# Shaping a Minibinder Against a Bacterial Acylphosphatase

Target, acylphosphatase from Yersinia enterocolitica: MAKVCIAAYVYGVVQGVGFRYSTQRQALALGVTGYARNCDDGSVEVVAYGEQQAVEQLMEWIKQGGPRGARVDRLLTEPYPATPFETFKIRY

Starting minibinder, 89 residues: EMSPDMTLAEAEIELRDLLYQVEATEGFSDQESLEILRAFQELLNVYERIMARTSEGSEEFERARRNYRRVLRKYQEFLREFRESLRRR

Folding the sequences together gives this model.
Amino acid sequence: MAKVCIAAYVYGVVQGVGFRYSTQRQALALGVTGYARNCDDGSVEVVAYGEQQAVEQLMEWIKQGGPRGARVDRLLTEPYPATPFETFKIRY
Amino acid sequence: EMSPDMTLAEAEIELRDLLYQVEATEGFSDQESLEILRAFQELLNVYERIMARTSEGSEEFERARRNYRRVLRKYQEFLREFRESLRRR
């Protein structure tokens, strides 16, 4: 019932390794909407909206390292204004 | 919606991301394939714009030109495979 929205900032080897695309695939499989964007400091911003359990599962997948080829050194999360995204997109 | 003023450095990261995903993934849904093809097309446009705003023969121009050729080749390969997968169904 309760939808949640969070912003996650993912640090490590996460740009140039397909991380945003893999996160999109995982999010769509979980019914999570939002976006993934490469940030200037080398991190990836993941904004996730959906059922609490689904959003938590996405964050756990990221925390465990995301796709092969990526390395997640740190994951920082914070609440994000509840924004009902229509899908999960790659942002540039 | 890649930015029309995307820099060469940003475009090179985008290219690396896209190719990494294409090479690392076994099988895409039809919708995913269409999105990948769109991303290739946007990158071609981005590299064209970089070449248009840089001096022919400059290092930046030549890197953009080389990357454009690589993107075009990979785009054509992906498109060919996508079309073949449709024929098999």

The site comprised a target loop, Q15 to G18, the adjoining helix bearing R20, Y21 and R25, and nearby N38, D40 and Y92. The binder met it mainly through helix 1, assisted by helix 2 and the N-terminal loop. Below, target residues are labelled as such, and all others belong to the binder.

Every structure and change in binding was computed, and none was measured.

## Helix 1 and the N-terminal loop

The first variant was E14->D + D17->E. Both original acids formed salt bridges with target R20, and E14 lay against target Y92. D17 also hydrogen-bonded to target N38 and the backbone of target G16, V17 and G18. Predicted affinity, set against the starting design, came out far behind. No reliable placement emerged. Since both charges were conserved, side-chain reach probably mattered.

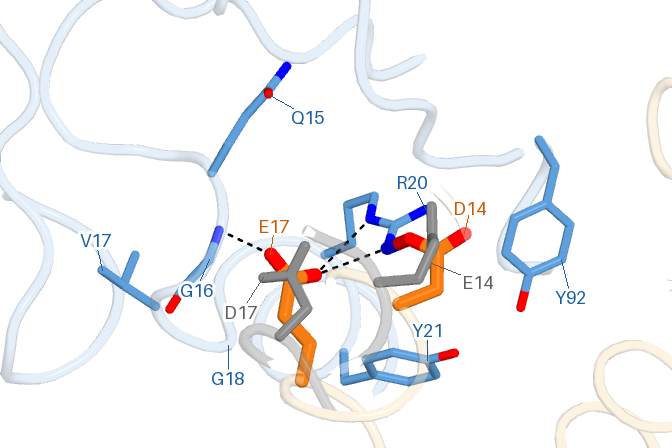
D17->E + E14->D near target G16, R20 and Y92, with old side chains gray, new ones orange and target residues blue. Throughout, dashed lines are the polar contacts of just the one model drawn; the description keeps to bonds found in a majority of the models.

Next came E1->V + M2->R + D17->I + E35->D. D17 held the target loop, M2 rested on target Y92, E1 grazed that ring, and E35 grazed target Q24. Owing to these swaps, the modelled complex weakened sharply. Its geometry was uncertain, but isoleucine cannot accept the hydrogen bonds that aspartate did.

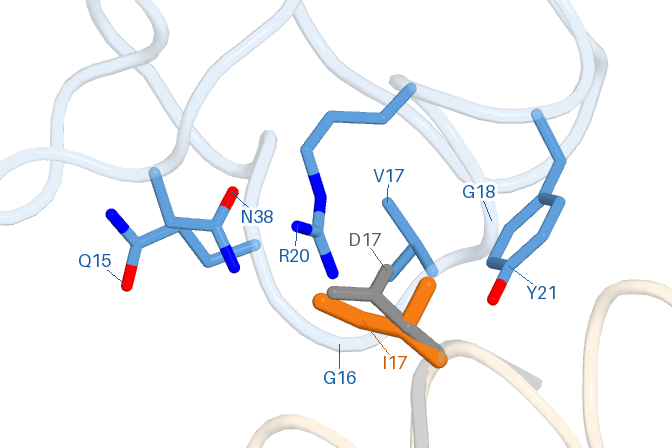
D17->I, overlaid on the earlier pose, near target G16, V17, G18 and N38.

E1->N + M2->A changed just the two terminal residues beside target Y92. This binder was a much weaker predicted hit than the running best. Both new residues only brushed the ring. Losing methionine's nonpolar bulk plausibly outweighed the gains elsewhere, which included M6 reaching the same tyrosine.

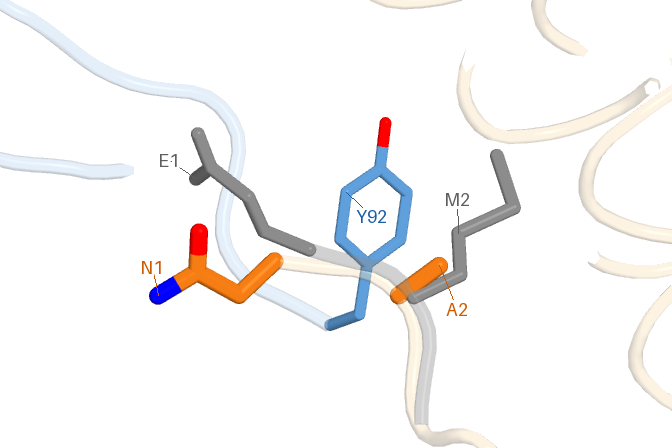
M2->A + E1->N beside target Y92.

E1->Y + M2->Y + I13->N + D17->V altered that pair again, along with the loop-binding aspartate and I13, which skimmed target Q15, G16 and N38. Computed affinity fell steeply, and no dependable arrangement was found. Valine's inability to replace the carboxylate was one likely cause.

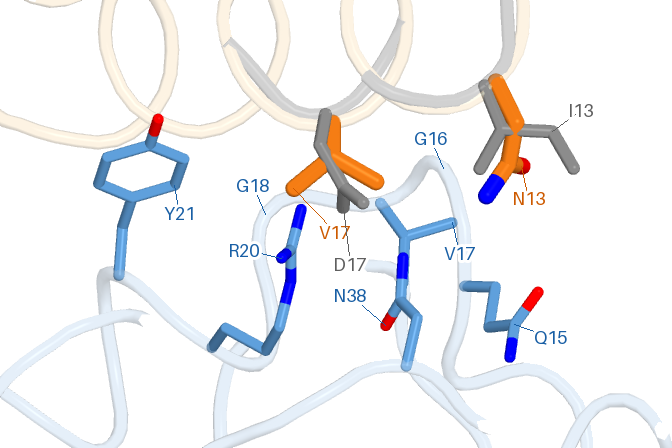
D17->V + I13->N, overlaid on the earlier pose, near target Q15, G16 and N38.

## Along the target loop and helix

In R16->D + T25->A, the old arginine lay against target G16 and the threonine lightly touched target R25. Predicted affinity came out ahead, making this the running best. Both contacts persisted, and E26 gained a backbone hydrogen bond with target R25. Alanine may have let the binder's loop settle, or removing positive charge may have suited an arginine-bearing site; the effects were not separated.

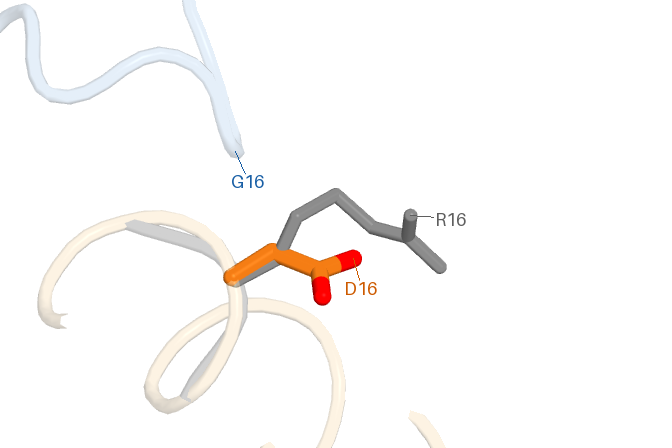
R16->D beside target G16.

I13->A + Q21->P replaced an isoleucine touching target Q15 and a glutamine that met target Y21 and hydrogen-bonded to target S22. With these swaps, the modelled complex weakened greatly and lacked a trustworthy pose. Proline, having no backbone NH, probably disturbed helix 1.

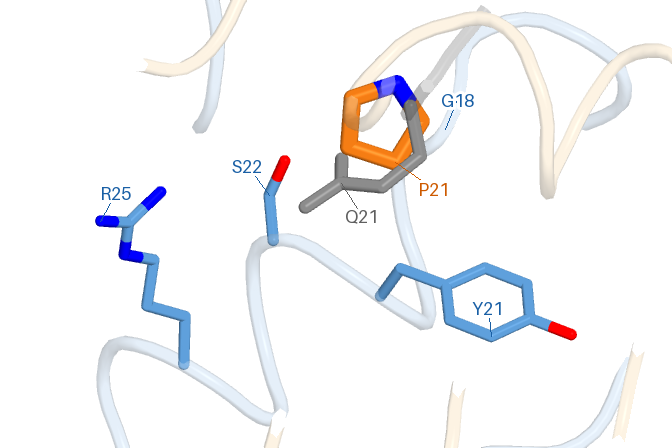
Q21->P near target Y21 and S22.

E14->D + D17->L + Y20->S + E35->H changed both acids paired with target R20, a tyrosine covering target V17, G18 and G69, and a glutamate now hydrogen-bonded to target Q24. The binder was a far weaker predicted hit. It could not be placed reliably, perhaps because the target loop lost both its carboxylate partner and its aromatic cover.

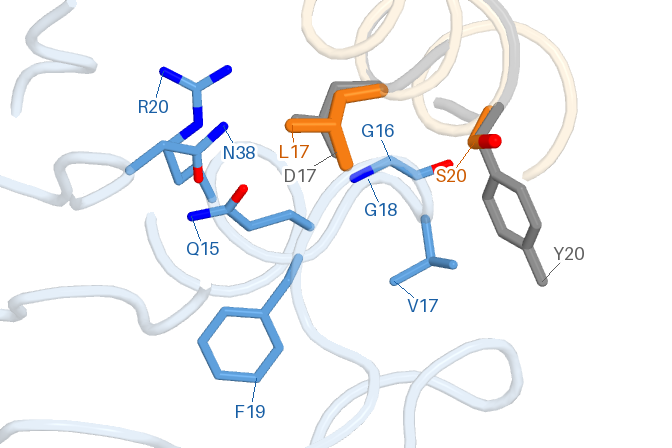
D17->L + Y20->S, overlaid on the earlier pose, near target V17, G18 and R20.

D17->Q + A39->V involved the loop-binding aspartate and an alanine just reaching target Y21 and Y92. Expected affinity fell sharply, leaving the contacts unresolved. Glutamine can hydrogen-bond, but its longer, neutral side chain may have suited the backbone NH groups poorly.

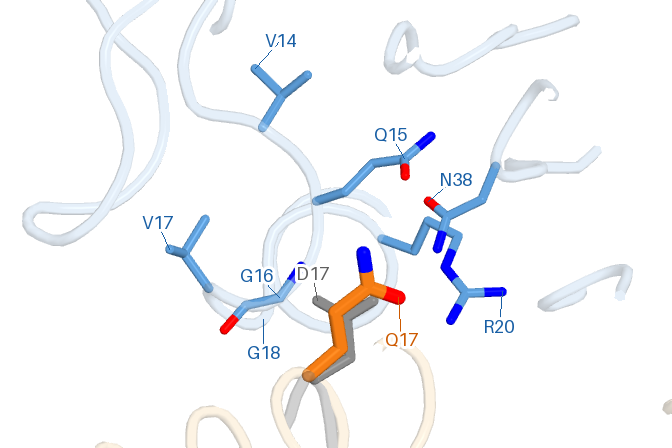
D17->Q, overlaid on the earlier pose, near target G16, V17 and G18.

In D16->P + L18->E + E32->K + E35->A, the old residues contacted target G16, Y21, R25 and Q24, respectively. Predicted affinity came out far behind, with no credible pose. A helical proline, a charge replacing leucine, and a lysine replacing the salt-bridge partner of target R25 were all plausible liabilities.

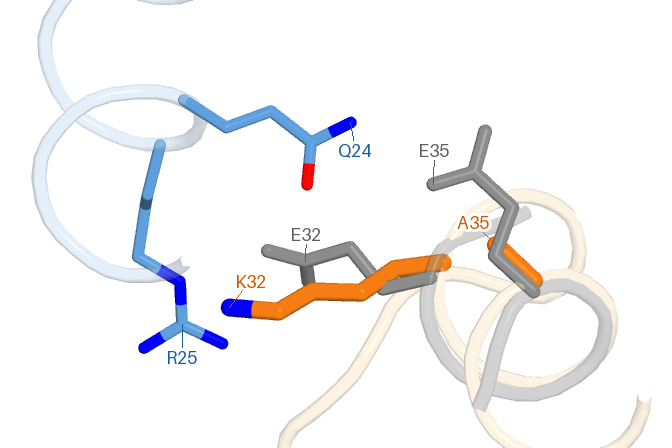
E32->K + E35->A, overlaid on the earlier pose, near target Q24 and R25.

## Around target D40 and Y92

E10->N + I13->A replaced a glutamate close to the like-charged target D40 and the isoleucine against target Q15. Owing to this pair, the modelled complex strengthened and became the running best. N10 hydrogen-bonded to the backbone of target D40, suggesting that repulsion had given way to attraction, while A13 still met target Q15.

The binder also shifted. L18 moved from target Y21 to target Y92, Y20 reached target Y21, and E14 left target Y92 and bonded to target N38. D17 lost its salt bridge with target R20. The presence of A13 here further implicated proline in the earlier I13->A + Q21->P result.

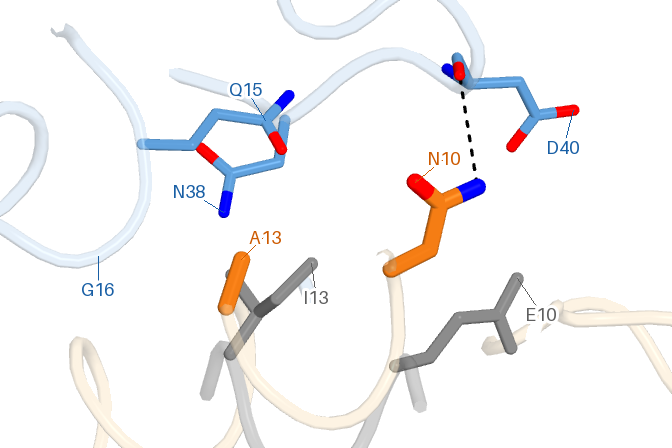
I13->A + E10->N near target Q15 and D40.

A24->T + A39->H enlarged alanines lying against target Y21 and Y92, respectively. This binder was a much weaker predicted hit than the running best. H39 hydrogen-bonded to target Y92, but L18 left that ring, and N10 and E14 lost their bonds to target D40 and N38. The extra bulk may have displaced helix 1.

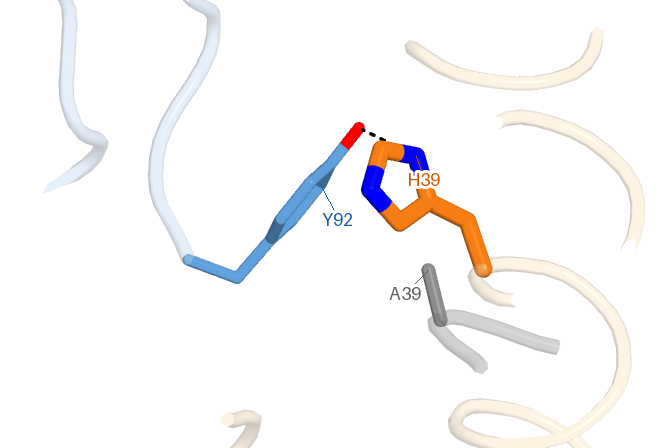
A39->H beside target Y92.

N10->Q + R70->Y lengthened the amide bonded to target D40 and replaced a helix 3 arginine with no persistent target contact. Computed affinity fell steeply. Q10 kept the bond, yet L18, Q21 and A25 lost their packing against target Y92, I90 and Y21, respectively. Either the longer reach or a change within the binder's fold could have been responsible.

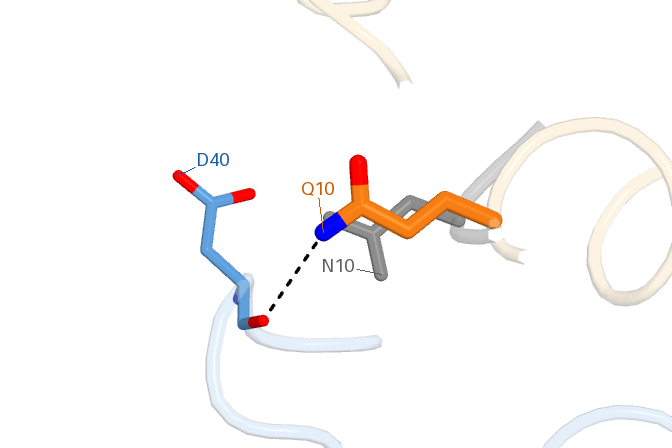
N10->Q beside target D40.

N10->Y + D17->L exchanged side chains that bonded to the target backbone at D40 and at G16 to G18. Predicted affinity came out far behind. No convincing placement remained, consistent with losing short polar groups at both sites.

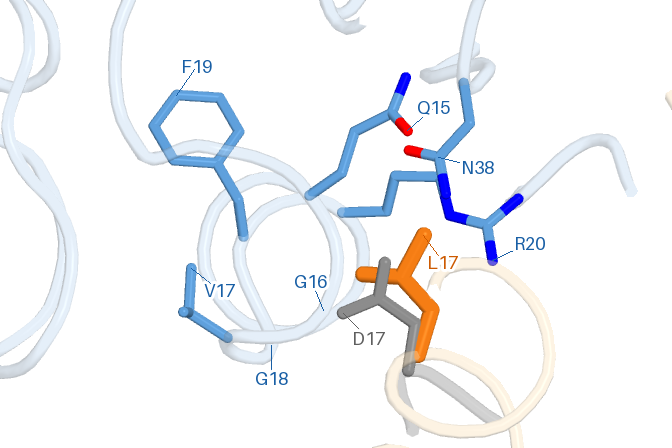
D17->L, overlaid on the earlier pose, near target G16, V17 and G18.

## Facing target R20 and Y21

In A25->E + E32->R, the alanine rested on target Y21 and the glutamate now only skirted target Q24. With these swaps, the modelled complex weakened greatly. Each new residue hydrogen-bonded to that same neighbour, but N10, A13 and L18 lost contacts with target D40, Q15 and Y92. Bonds at the edge apparently came at the expense of the wider fit.

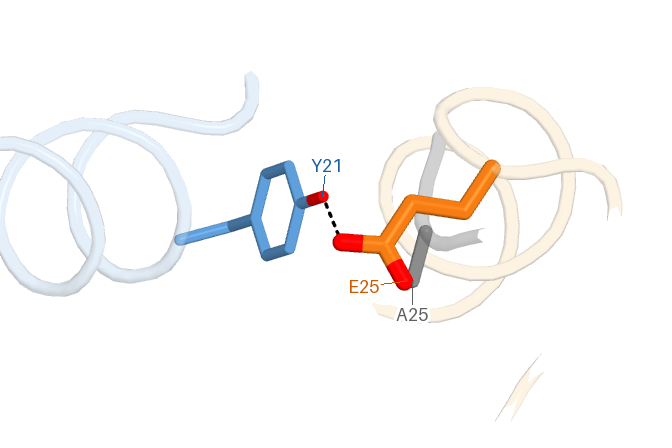
A25->E beside target Y21.

Q21->T + A25->N changed two residues against target Y21, the glutamine also touching target I90 and hydrogen-bonding to target Y92. The binder was a far weaker predicted hit. In a shifted pose, N25 bonded to target R25, while T21 retained only target Y21. Threonine was probably too short to span glutamine's partners.

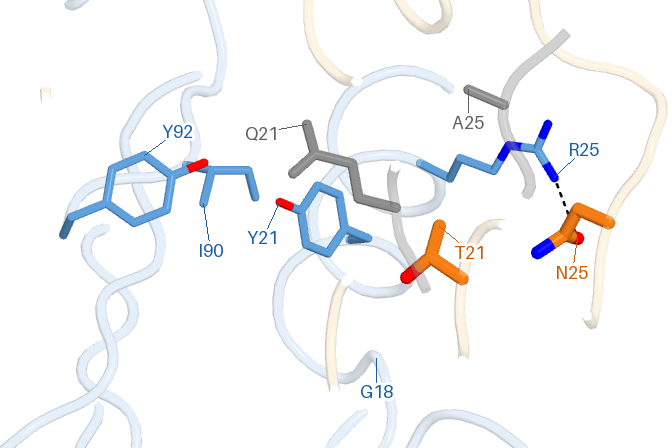
Q21->T + A25->N near target Y21, R25, I90 and Y92.

E14->R + D17->G replaced the acids engaging target R20 and the target loop, respectively, both also bonded to target N38. Expected affinity fell sharply, and the pose was undetermined. Arginine likely repelled target R20, while glycine offered the loop no side chain.

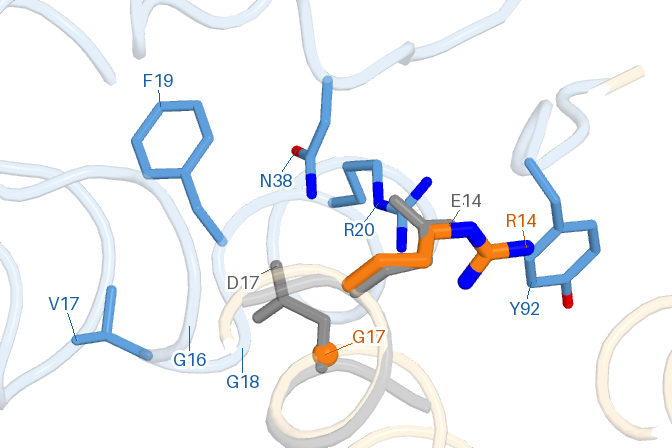
D17->G + E14->R near target G16, R20 and N38.

A13->T + Q21->E altered the alanine against target Q15 and the glutamine spanning target Y21, I90 and Y92. Predicted affinity came out far behind. T13 kept its contact, but E21 paired with target R25 and the binder shifted, returning L18 to target Y21 and breaking the N10 bond to target D40. The new charge may have drawn the helix into a poorer position.

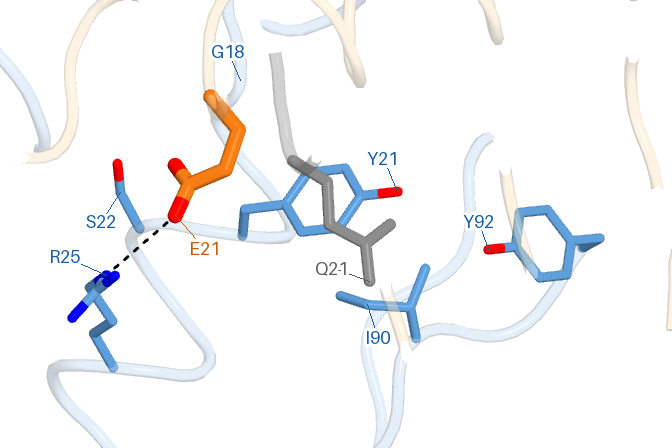
Q21->E near target Y21, R25, I90 and Y92.

## The N-terminal loop and helix 2

In E1->S + M2->L + S3->N + E35->D, E1 shared a backbone-to-backbone hydrogen bond with target Y92 and M2 lay against that residue. S3 had no lasting partner, and E35 now formed a salt bridge with target K89. Owing to these swaps, the modelled complex strengthened, and they were kept. S1 and L2 preserved the tyrosine contacts, N3 hydrogen-bonded to target D40, and D35 gave up the bridge, merely brushing target Y92. The added bond and retained nonpolar bulk plausibly helped, though no swap was isolated.

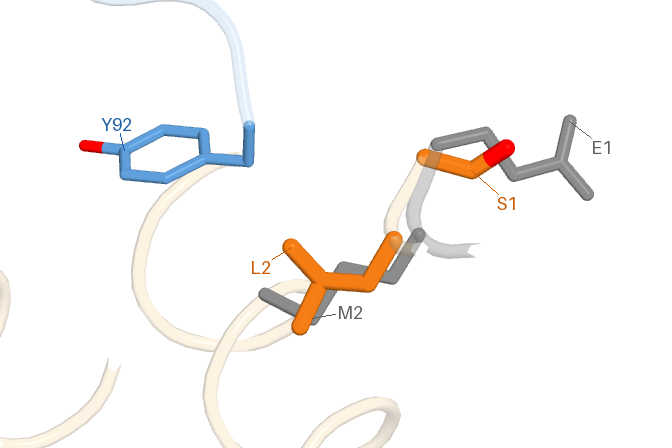
M2->L + E1->S beside target Y92.

## The whole interface

That variant was the best overall, with predicted binding far stronger than at the start. It carried E1->S + M2->L + S3->N + E10->N + I13->A + R16->D + T25->A + E35->D.

Final sequence: SLNPDMTLANAEAELDDLLYQVEAAEGFSDQESLDILRAFQELLNVYERIMARTSEGSEEFERARRNYRRVLRKYQEFLREFRESLRRR

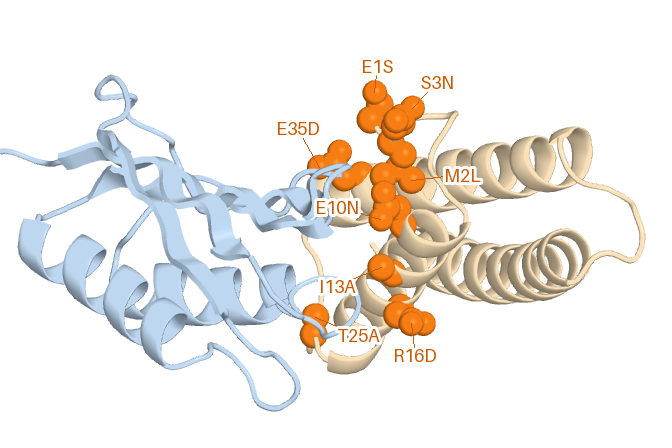
The final complex, with the target pale blue, the binder pale orange and side chains differing from the start as orange spheres.

The predictions favored aspartate at binder position 17, bonded to the backbone of target G16 to G18, and glutamate at 14, engaging target R20 and N38. Every variant replacing either fared far worse, although neither was swapped alone. Beside target D40, they favored neutral asparagines at 3 and 10.

Around target Y21 and Y92, the preferred set was nonpolar bulk at 2 and 18, tyrosine at 20, glutamine at 21, and small alanines at 24, 25 and 39. Alanine also sufficed at 13. The predictions argued against prolines in helix 1, larger residues at those alanine sites, and polar contacts gained at the cost of existing packing. Several much weaker predicted binders even restored the salt bridge between D17 and target R20, suggesting that the seating of the whole helix mattered more than one extra charge pair.